Redesigning a nanobody against a Bacteriovoracales acylphosphatase

The target is an acylphosphatase from Bacteriovoracales, a small enzyme that hydrolyses acyl phosphates. The site covers one face of a helix and the loops beside it.

Target sequence: MINRRYRIEGKVQGVFFRKSTLEYVNHHTPNITGYVKNLKDGSVEVLACGDLEDINNLEAFLKEGPETAEVEKVTLIEQPSVANFKDFQVG

Starting nanobody: QLQLVESGGGLVQAGGSMRLSCAASGSTFSSIDGWHRQAPGKQRELVAAIFDDETYYDDSVKGRFTISRDNTKNTVYLQMNSLKVEDTAVYYCARLLFLPPRPRTYWGQGTQVTVSS

The two are predicted to dock like this:
């Protein structure tokens, strides 16, 4: 089990990004826990907890995003292990 | 597998209205549905999309075009009002399905919309 936190920059708010990420997790990586949320600076933050294969698959999705989005940059941010999530949620 | 068929295109005067339909056969997976268009000599561009109850519109069509979906008919619509000559294009419907192992987009064949002045 590993923990990764991502910052996604570009045209990523108001373009189905959070909802698409939730749908991706539910259908493709259902064992991932964490969250996706909008940040005040216009970026999106994703926290993902799971095995490496699932997290790598999710990361590949985040780099592309839904067609309504224009993902410009995905940055991996070191995450202190302070939260315990039972599922994956928006917000 | 999944087949998308557009209809409703044709010739319309500037300022007029037209409604495009995209009938889908096959999968009922959760989907993002959209309309794209390609004008002569230009790249295909996203015009509008719908994901459940949320909608997205390109700035060039906001306030003039409305996307909607009828789940009982598995059909997506694009209502186009206040049409301009620059809206002339081939319009394609698209459906993105969240299929294993990765999401997949299906495309229709396209329908011509011609707006005359």
């Amino acid at each position: 089990m590993i923990n990764r936190r991502y910052r996604i920059e570009g045209k990523v708010q108001g373009v189905f990004f959070r909802k698409s990420t939730l749908e991706y997790v539910n259908h493709h990586t259902p064992n991932i826990t964490g969250y996706v949320k909008n940040l005040k600076d216009g970026s999106v933050e994703v926290l993902a907890c799971g095995d490496l294969e699932d997290i790598n698959n999710l990361e590949a999705f985040l780099k592309e995003g839904p067609e309504t989005a224009e993902v410009e940059k995905v940055t991996l941010i070191e995450q202190p292990s302070v939260a315990n999530f039972k599922d994956f949620q928006v917000g | 597998q999944l087949q998308l068929v557009e209809s409703g295109g044709g010739l319309v005067q500037a300022g007029g209205s037209m409604r495009l339909s995209c009938a889908a056969s096959g999968s009922t997976f959760s989907s993002i549905d959209g309309w794209h268009r390609q004008a002569p000599g230009k790249q295909r561009e996203l015009v509008a999309a719908i994901f459940d109850d949320e909608t997205y519109y390109d700035d060039s069509v906001k306030g003039r075009f409305t996307i909607s979906r009828d789940n009982t008919k598995n059909t997506v619509y694009l209502q186009m009002n206040s049409l301009k000559v620059e809206d002339t294009a081939v319009y394609y419907c698209a459906r993105l399905l969240f299929l294993p192992p990765r999401p997949r987009t299906y495309w229709g064949q396209g329908t011509q919309v011609t707006v005359s002045s």

Numbering is sequential along each chain and follows no antibody scheme. Initially, CDR2 covers target F16 and K19, CDR3 lies along the helix toward target H28, and the framework meets target E67 and T68. All structures and binding effects here are computed, so they are plausible guesses rather than measurements. Each candidate modifies the working design, meaning the best so far.

1. The first candidate combines S30H, I32D, F98Q and L99I. Binder S30 hydrogen-bonds to target E23, I32 rests on target F16, F98 lies against target S20, E23 and H27, and L99 has a backbone hydrogen bond with target H28. If the binder takes on these edits, its engagement is predicted to be severely impaired, and they are dropped. The nanobody has no reliable placement. Making two hydrophobic contact residues polar may be responsible, but no edit is isolated.

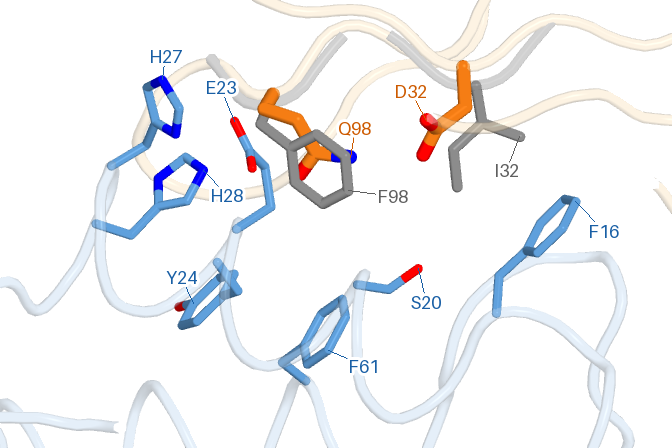
F98Q and I32D are laid onto the earlier pose near target F16, E23 and H27, with old side chains gray, new ones orange and target residues blue. Dashes in these pictures mark polar contacts in a single prediction; a bond that most other predictions lack is treated as absent in the text.

2. F51M replaces a CDR2 ring that touches target F16, K19, S20 and E23. Assessed against the target, it shows essentially no change in predicted affinity, so F51 stays. Methionine reaches all of these but S20, suggesting that a large hydrophobic side chain can serve without being aromatic.

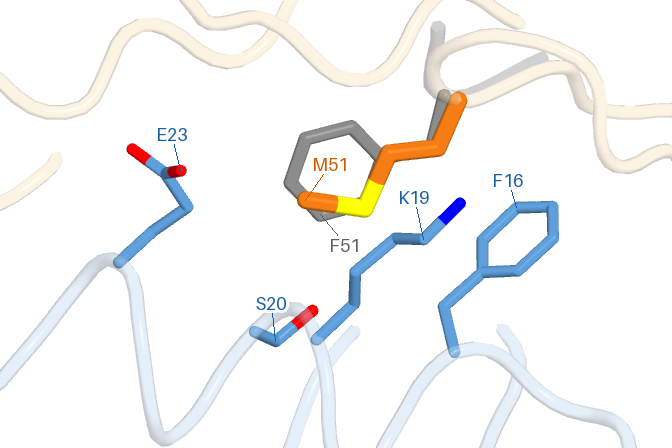
F51M is shown with target F16, K19, S20 and E23.

3. R102K changes a CDR3 residue that only grazes target H28. Grafting it onto the working design leaves the modelled grip about the same, and it is not kept. Lysine retains the charge and the marginal contact. The backbone bond between binder L99 and target H28 disappears at no evident cost.

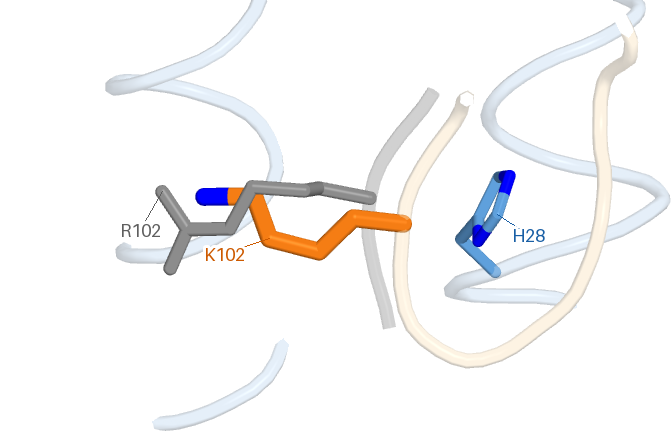
R102K is shown beside target H28.

4. L99S shrinks the CDR3 residue that makes that backbone bond to target H28. After this edit, the binder is expected to bind more tightly, and it becomes the working design. Serine merely brushes H28, while binder H36 and A49 lose their packing against target E67 and F16, respectively. The contacts do not explain the gain.

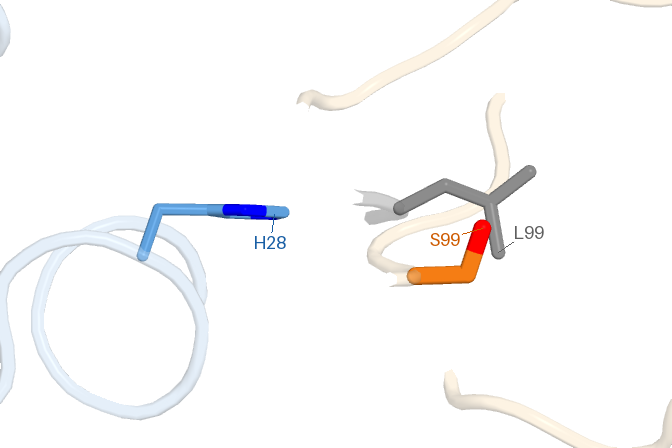
L99S is shown beside target H28.

5. D52P replaces the CDR2 aspartate that lies against target K19 and forms a salt bridge with it. The variant is predicted to lose much of its affinity and is discarded. No dependable pose emerges. The missing charge, proline's constraint on the backbone, or both could be the cause.

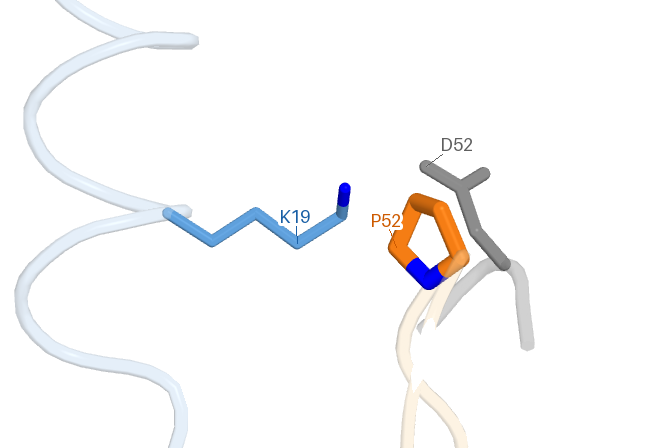
D52P is laid onto the earlier pose beside target K19.

6. S99P alters the new CDR3 serine, which has little contact with target H28. With this edit, engagement is expected to be greatly impaired, so S99 stays. Proline is equally peripheral, and binder F98 even gains a backbone hydrogen bond with H28. The contacts offer no explanation, though proline may restrict the loop's shape.

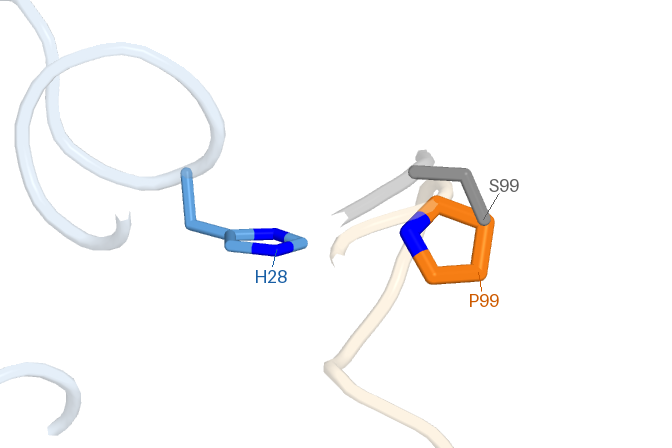
S99P is shown beside target H28.

7. This candidate combines I32L in CDR1, Y56L in CDR2, and P100L and P101R in CDR3. I32 touches target F16, while Y56 hydrogen-bonds to target K11 and lies across K11, V15, F16 and T68. P100 grazes target H28, with which P101 has a backbone hydrogen bond. Grafting the set onto the working design improves its predicted grip, and all four edits are kept. L32 reaches target T68 as well as F16, L56 retains only F16, and both L100 and R101 have backbone bonds with H28. Binder A49 regains target F16, L96 meets target P66, and F98 adds a backbone bond with H28, although binder H36 loses its hydrogen bond to target E67. The loops may settle better, but no single edit can take the credit.

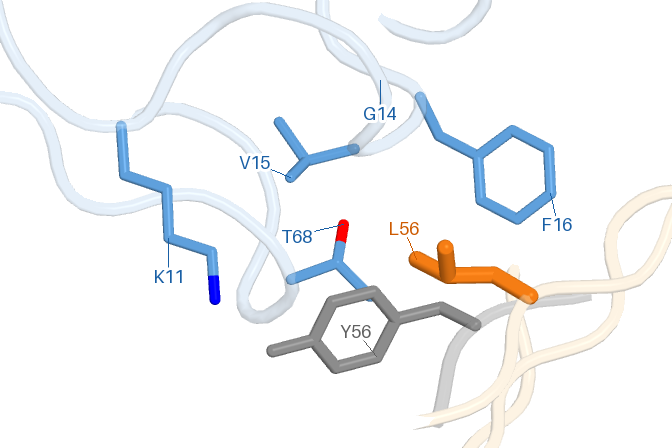
Y56L is shown with target K11, V15, F16 and T68.

8. E54D shortens a CDR2 side chain resting on target F16. The computed result is no real change in affinity, and E54 stays. Aspartate keeps that contact and adds a salt bridge to target K19. The bridge may add little because binder D52 already pairs with that lysine.

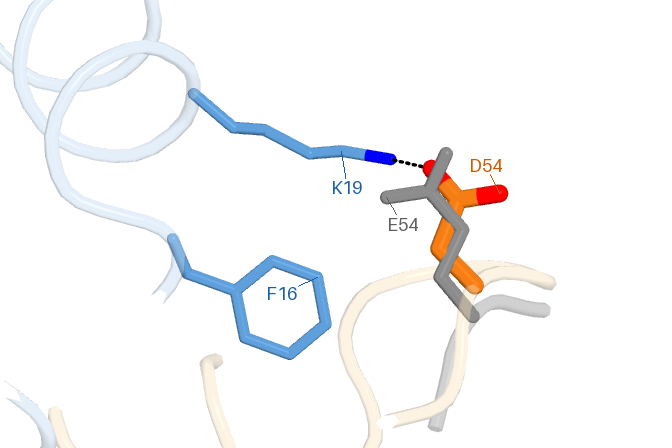
E54D is shown with target F16 and K19.

9. F51N puts a small polar residue in place of the CDR2 ring spanning target F16, K19, S20 and E23. After the edit, the binder is predicted to bind far more loosely, so F51 remains. Asparagine touches only F16. Binder D52 loses its salt bridge and sits near the like-charged target E23, while binder S30 loses its hydrogen bond to E23 and binder S31 moves against it. Since methionine is tolerated, hydrophobic bulk here probably holds the neighbouring polar contacts in place.

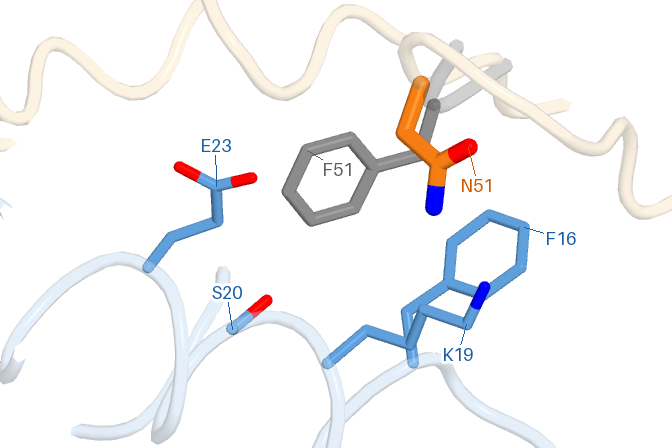
F51N is shown with target F16, K19, S20 and E23.

10. S30E replaces the CDR1 serine that touches and hydrogen-bonds to target E23. The variant roughly keeps its predicted affinity and is not adopted. The bond is gone and glutamate sits close to E23's negative charge, so this position seems forgiving, perhaps because solvent screens the repulsion.

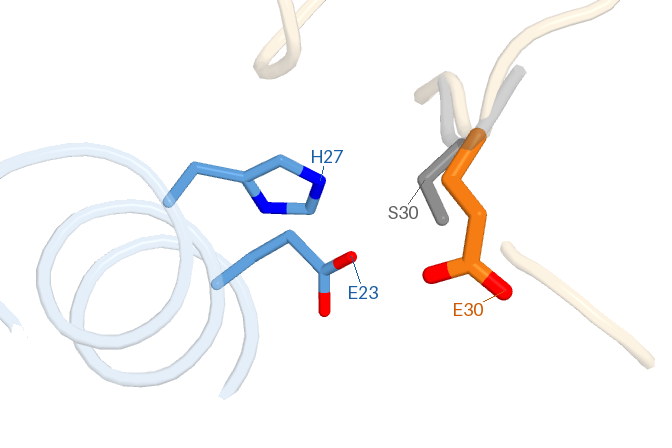
S30E is shown with target E23 and H27.

11. L32W enlarges the CDR1 leucine that contacts target F16 and T68. If the binder takes it on, modelled engagement is badly impaired, so L32 stays. The complex has no trustworthy pose. A space that accepts leucine or isoleucine is probably too small for tryptophan.

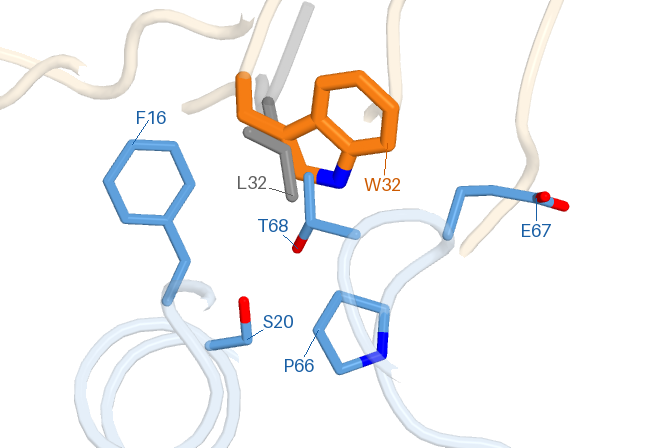
L32W is shown with target F16, P66, E67 and T68.

12. R101V changes a CDR3 residue that has a backbone hydrogen bond with target H28. Against the target, predicted affinity is essentially unchanged, and R101 stays. Valine preserves the bond, as one would expect of a contact that needs no particular side chain.

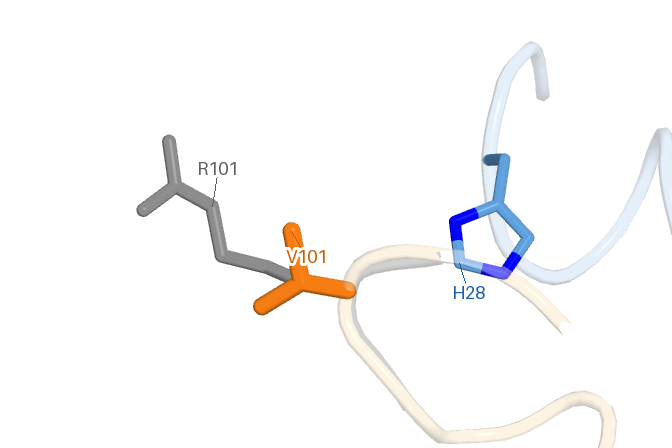
R101V is shown beside target H28.

13. This candidate joins G34H in CDR1 with A94K, F98R and S99N in CDR3. G34 has no consistent contact, while A94 and S99 skim target E67 and H27, respectively. F98 nestles against target S20, E23, H27 and F61 and has a backbone bond with H28. Grafting these on is predicted to loosen the grip greatly, and none is kept. The binder cannot be placed with confidence. Losing the ring or crowding two small positions could explain this, but the effects cannot be separated.

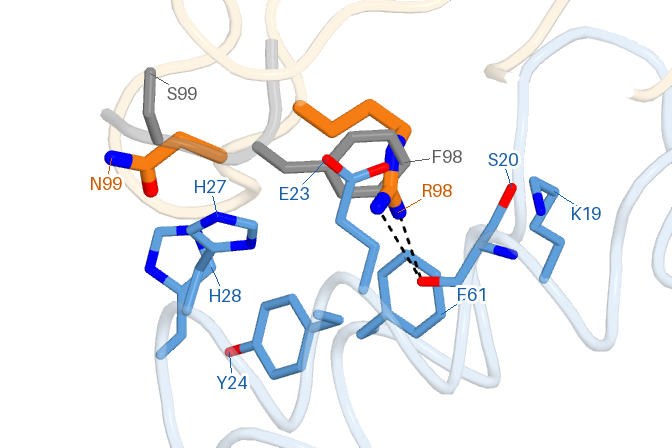
F98R and S99N are shown with target S20, E23, H27, H28 and F61.

14. T55S removes a methyl group from a CDR2 residue at the fringe of target F16. Afterward, the binder is expected to bind much as before, and T55 stays. Serine makes the same faint contact, so the methyl appears to contribute little.

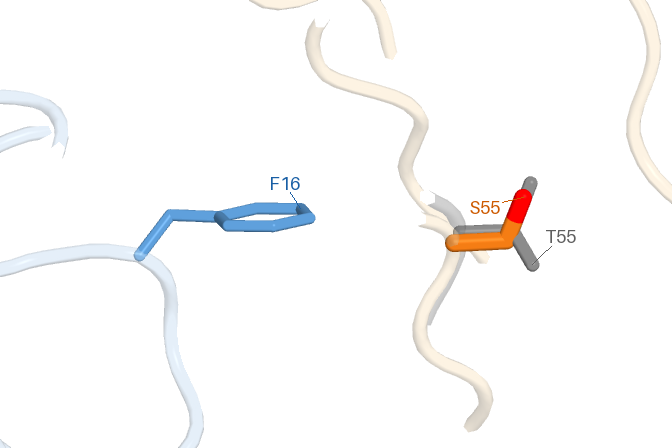
T55S is shown beside target F16.

15. L32I, F51M, R101P and R102P span all three CDRs. L32 touches target F16 and T68, and F51 covers target F16, K19, S20 and E23. R101 has a backbone bond with target H28, which R102 only brushes. The variant approximately keeps its modelled affinity and is not carried forward. I32 retains F16, M51 retains F16 and K19, P101 grazes H28, and P102 has no lasting contact. Binder E54 gains a salt bridge to K19, while binder A49 loses F16. The conservative hydrophobic swaps presumably preserve enough of the interface.

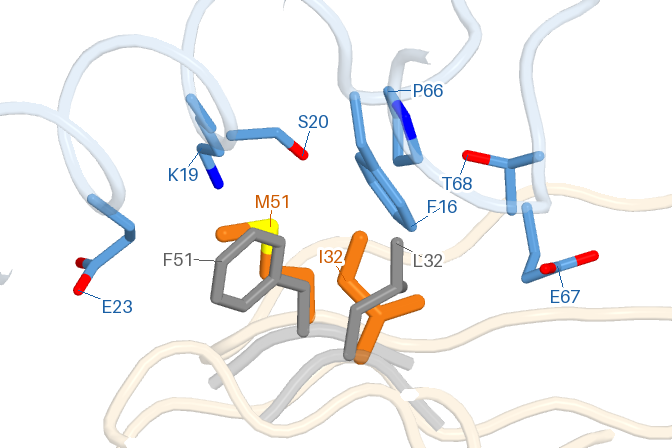
F51M and L32I are shown with target F16, K19, E23 and T68.

16. L56E puts a charge on the CDR2 position that leans on target F16. With this edit, engagement is predicted to be enhanced, and the candidate becomes the working design. Glutamate keeps F16 and also reaches target G14. Its methylene groups may supply packing while its carboxylate suits an exposed loop edge, but no new salt bridge appears.

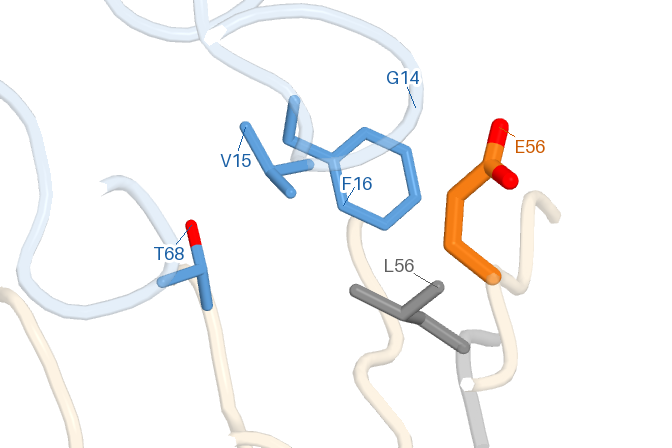
L56E is shown with target G14, V15, F16 and T68.

17. This candidate pairs F51Y in CDR2 with L96Q, S99I and T105N in CDR3. F51 covers target F16, K19, S20 and E23, L96 touches target P66, S99 skims target H27, and T105 contacts and hydrogen-bonds to target E67. The computed result is a loss in affinity, and the set is dropped. Y51 keeps the ring's contacts, and I99 has no stable partner. Q96 touches P66 and E67 and bonds to the backbone of target G65, while N105 touches E67 and bonds to target E64. Binder G34 and H36 gain hydrogen bonds to E67, but binder H36, D52 and F98 lose packing against target E67, K19 and S20, respectively. The new bonds may not repay the lost packing and the cost of burying polar groups, though no one edit can be blamed.

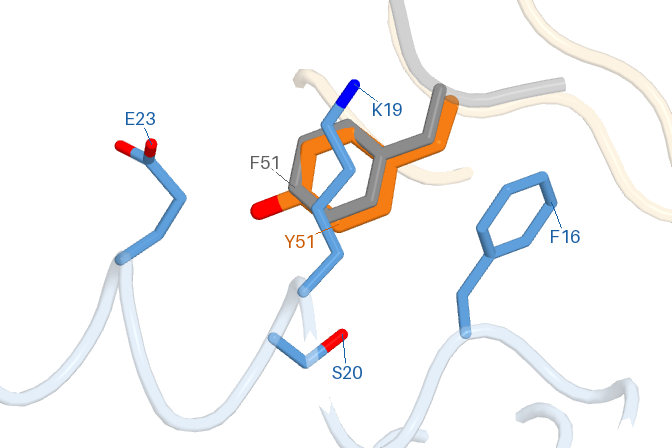
F51Y is shown with target F16, K19, S20 and E23.

18. P103L replaces the CDR3 proline seated against target Y24 and H28. After it, the binder is predicted to bind far more loosely, so P103 stays. No convincing pose is found. Proline's compact ring probably both fits this surface and sets the loop's shape.

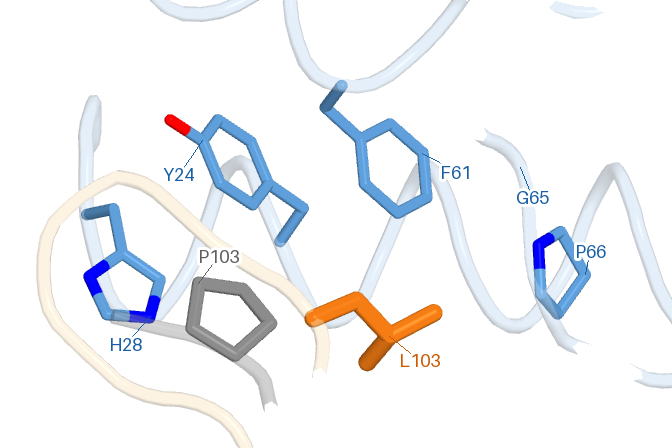
P103L is shown with target Y24, H28, F61 and P66.

The best design overall is candidate 16, which carries I32L, Y56E, L99S, P100L and P101R relative to the start. It is predicted to bind far better than the starting nanobody, with moderate confidence in the modelled interface.

Final sequence: QLQLVESGGGLVQAGGSMRLSCAASGSTFSSLDGWHRQAPGKQRELVAAIFDDETEYDDSVKGRFTISRDNTKNTVYLQMNSLKVEDTAVYYCARLLFSLRRPRTYWGQGTQVTVSS

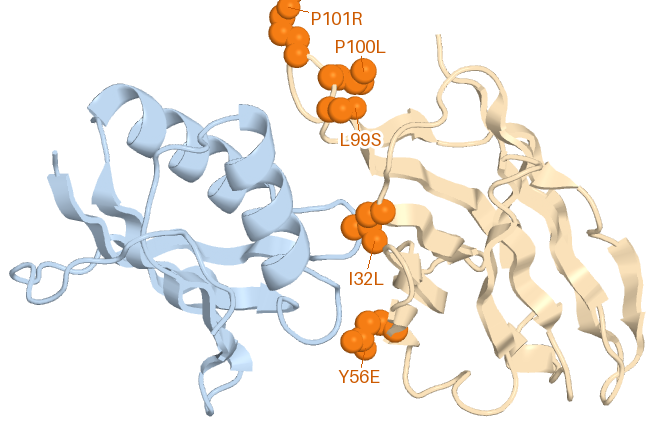
The final complex shows the target in pale blue and the binder in pale orange, with side chains that differ from the start as orange spheres.

Against this target, the predictions favor hydrophobic cover over F16 and the adjoining helix. On the binder, that means a medium aliphatic residue at 32 and phenylalanine or methionine at 51, with D52 alongside to pair with target K19. They also favor keeping P103 against target Y24 and H28. Binder F98 appears to anchor the helix face too, although it is only altered in combinations. At the edges, glutamate is preferred to leucine at binder 56, and serine to leucine or proline at 99. CDR3 hydrogen-bonds to target H28 through backbone contacts, and binder positions 30, 54, 55, 101 and 102 tolerate the single edits tried. The predictions argue against a very bulky residue at 32, a small polar one at 51, proline at 52 or 99, and leucine at 103, and they give no assurance that extra hydrogen bonds or salt bridges will strengthen binding.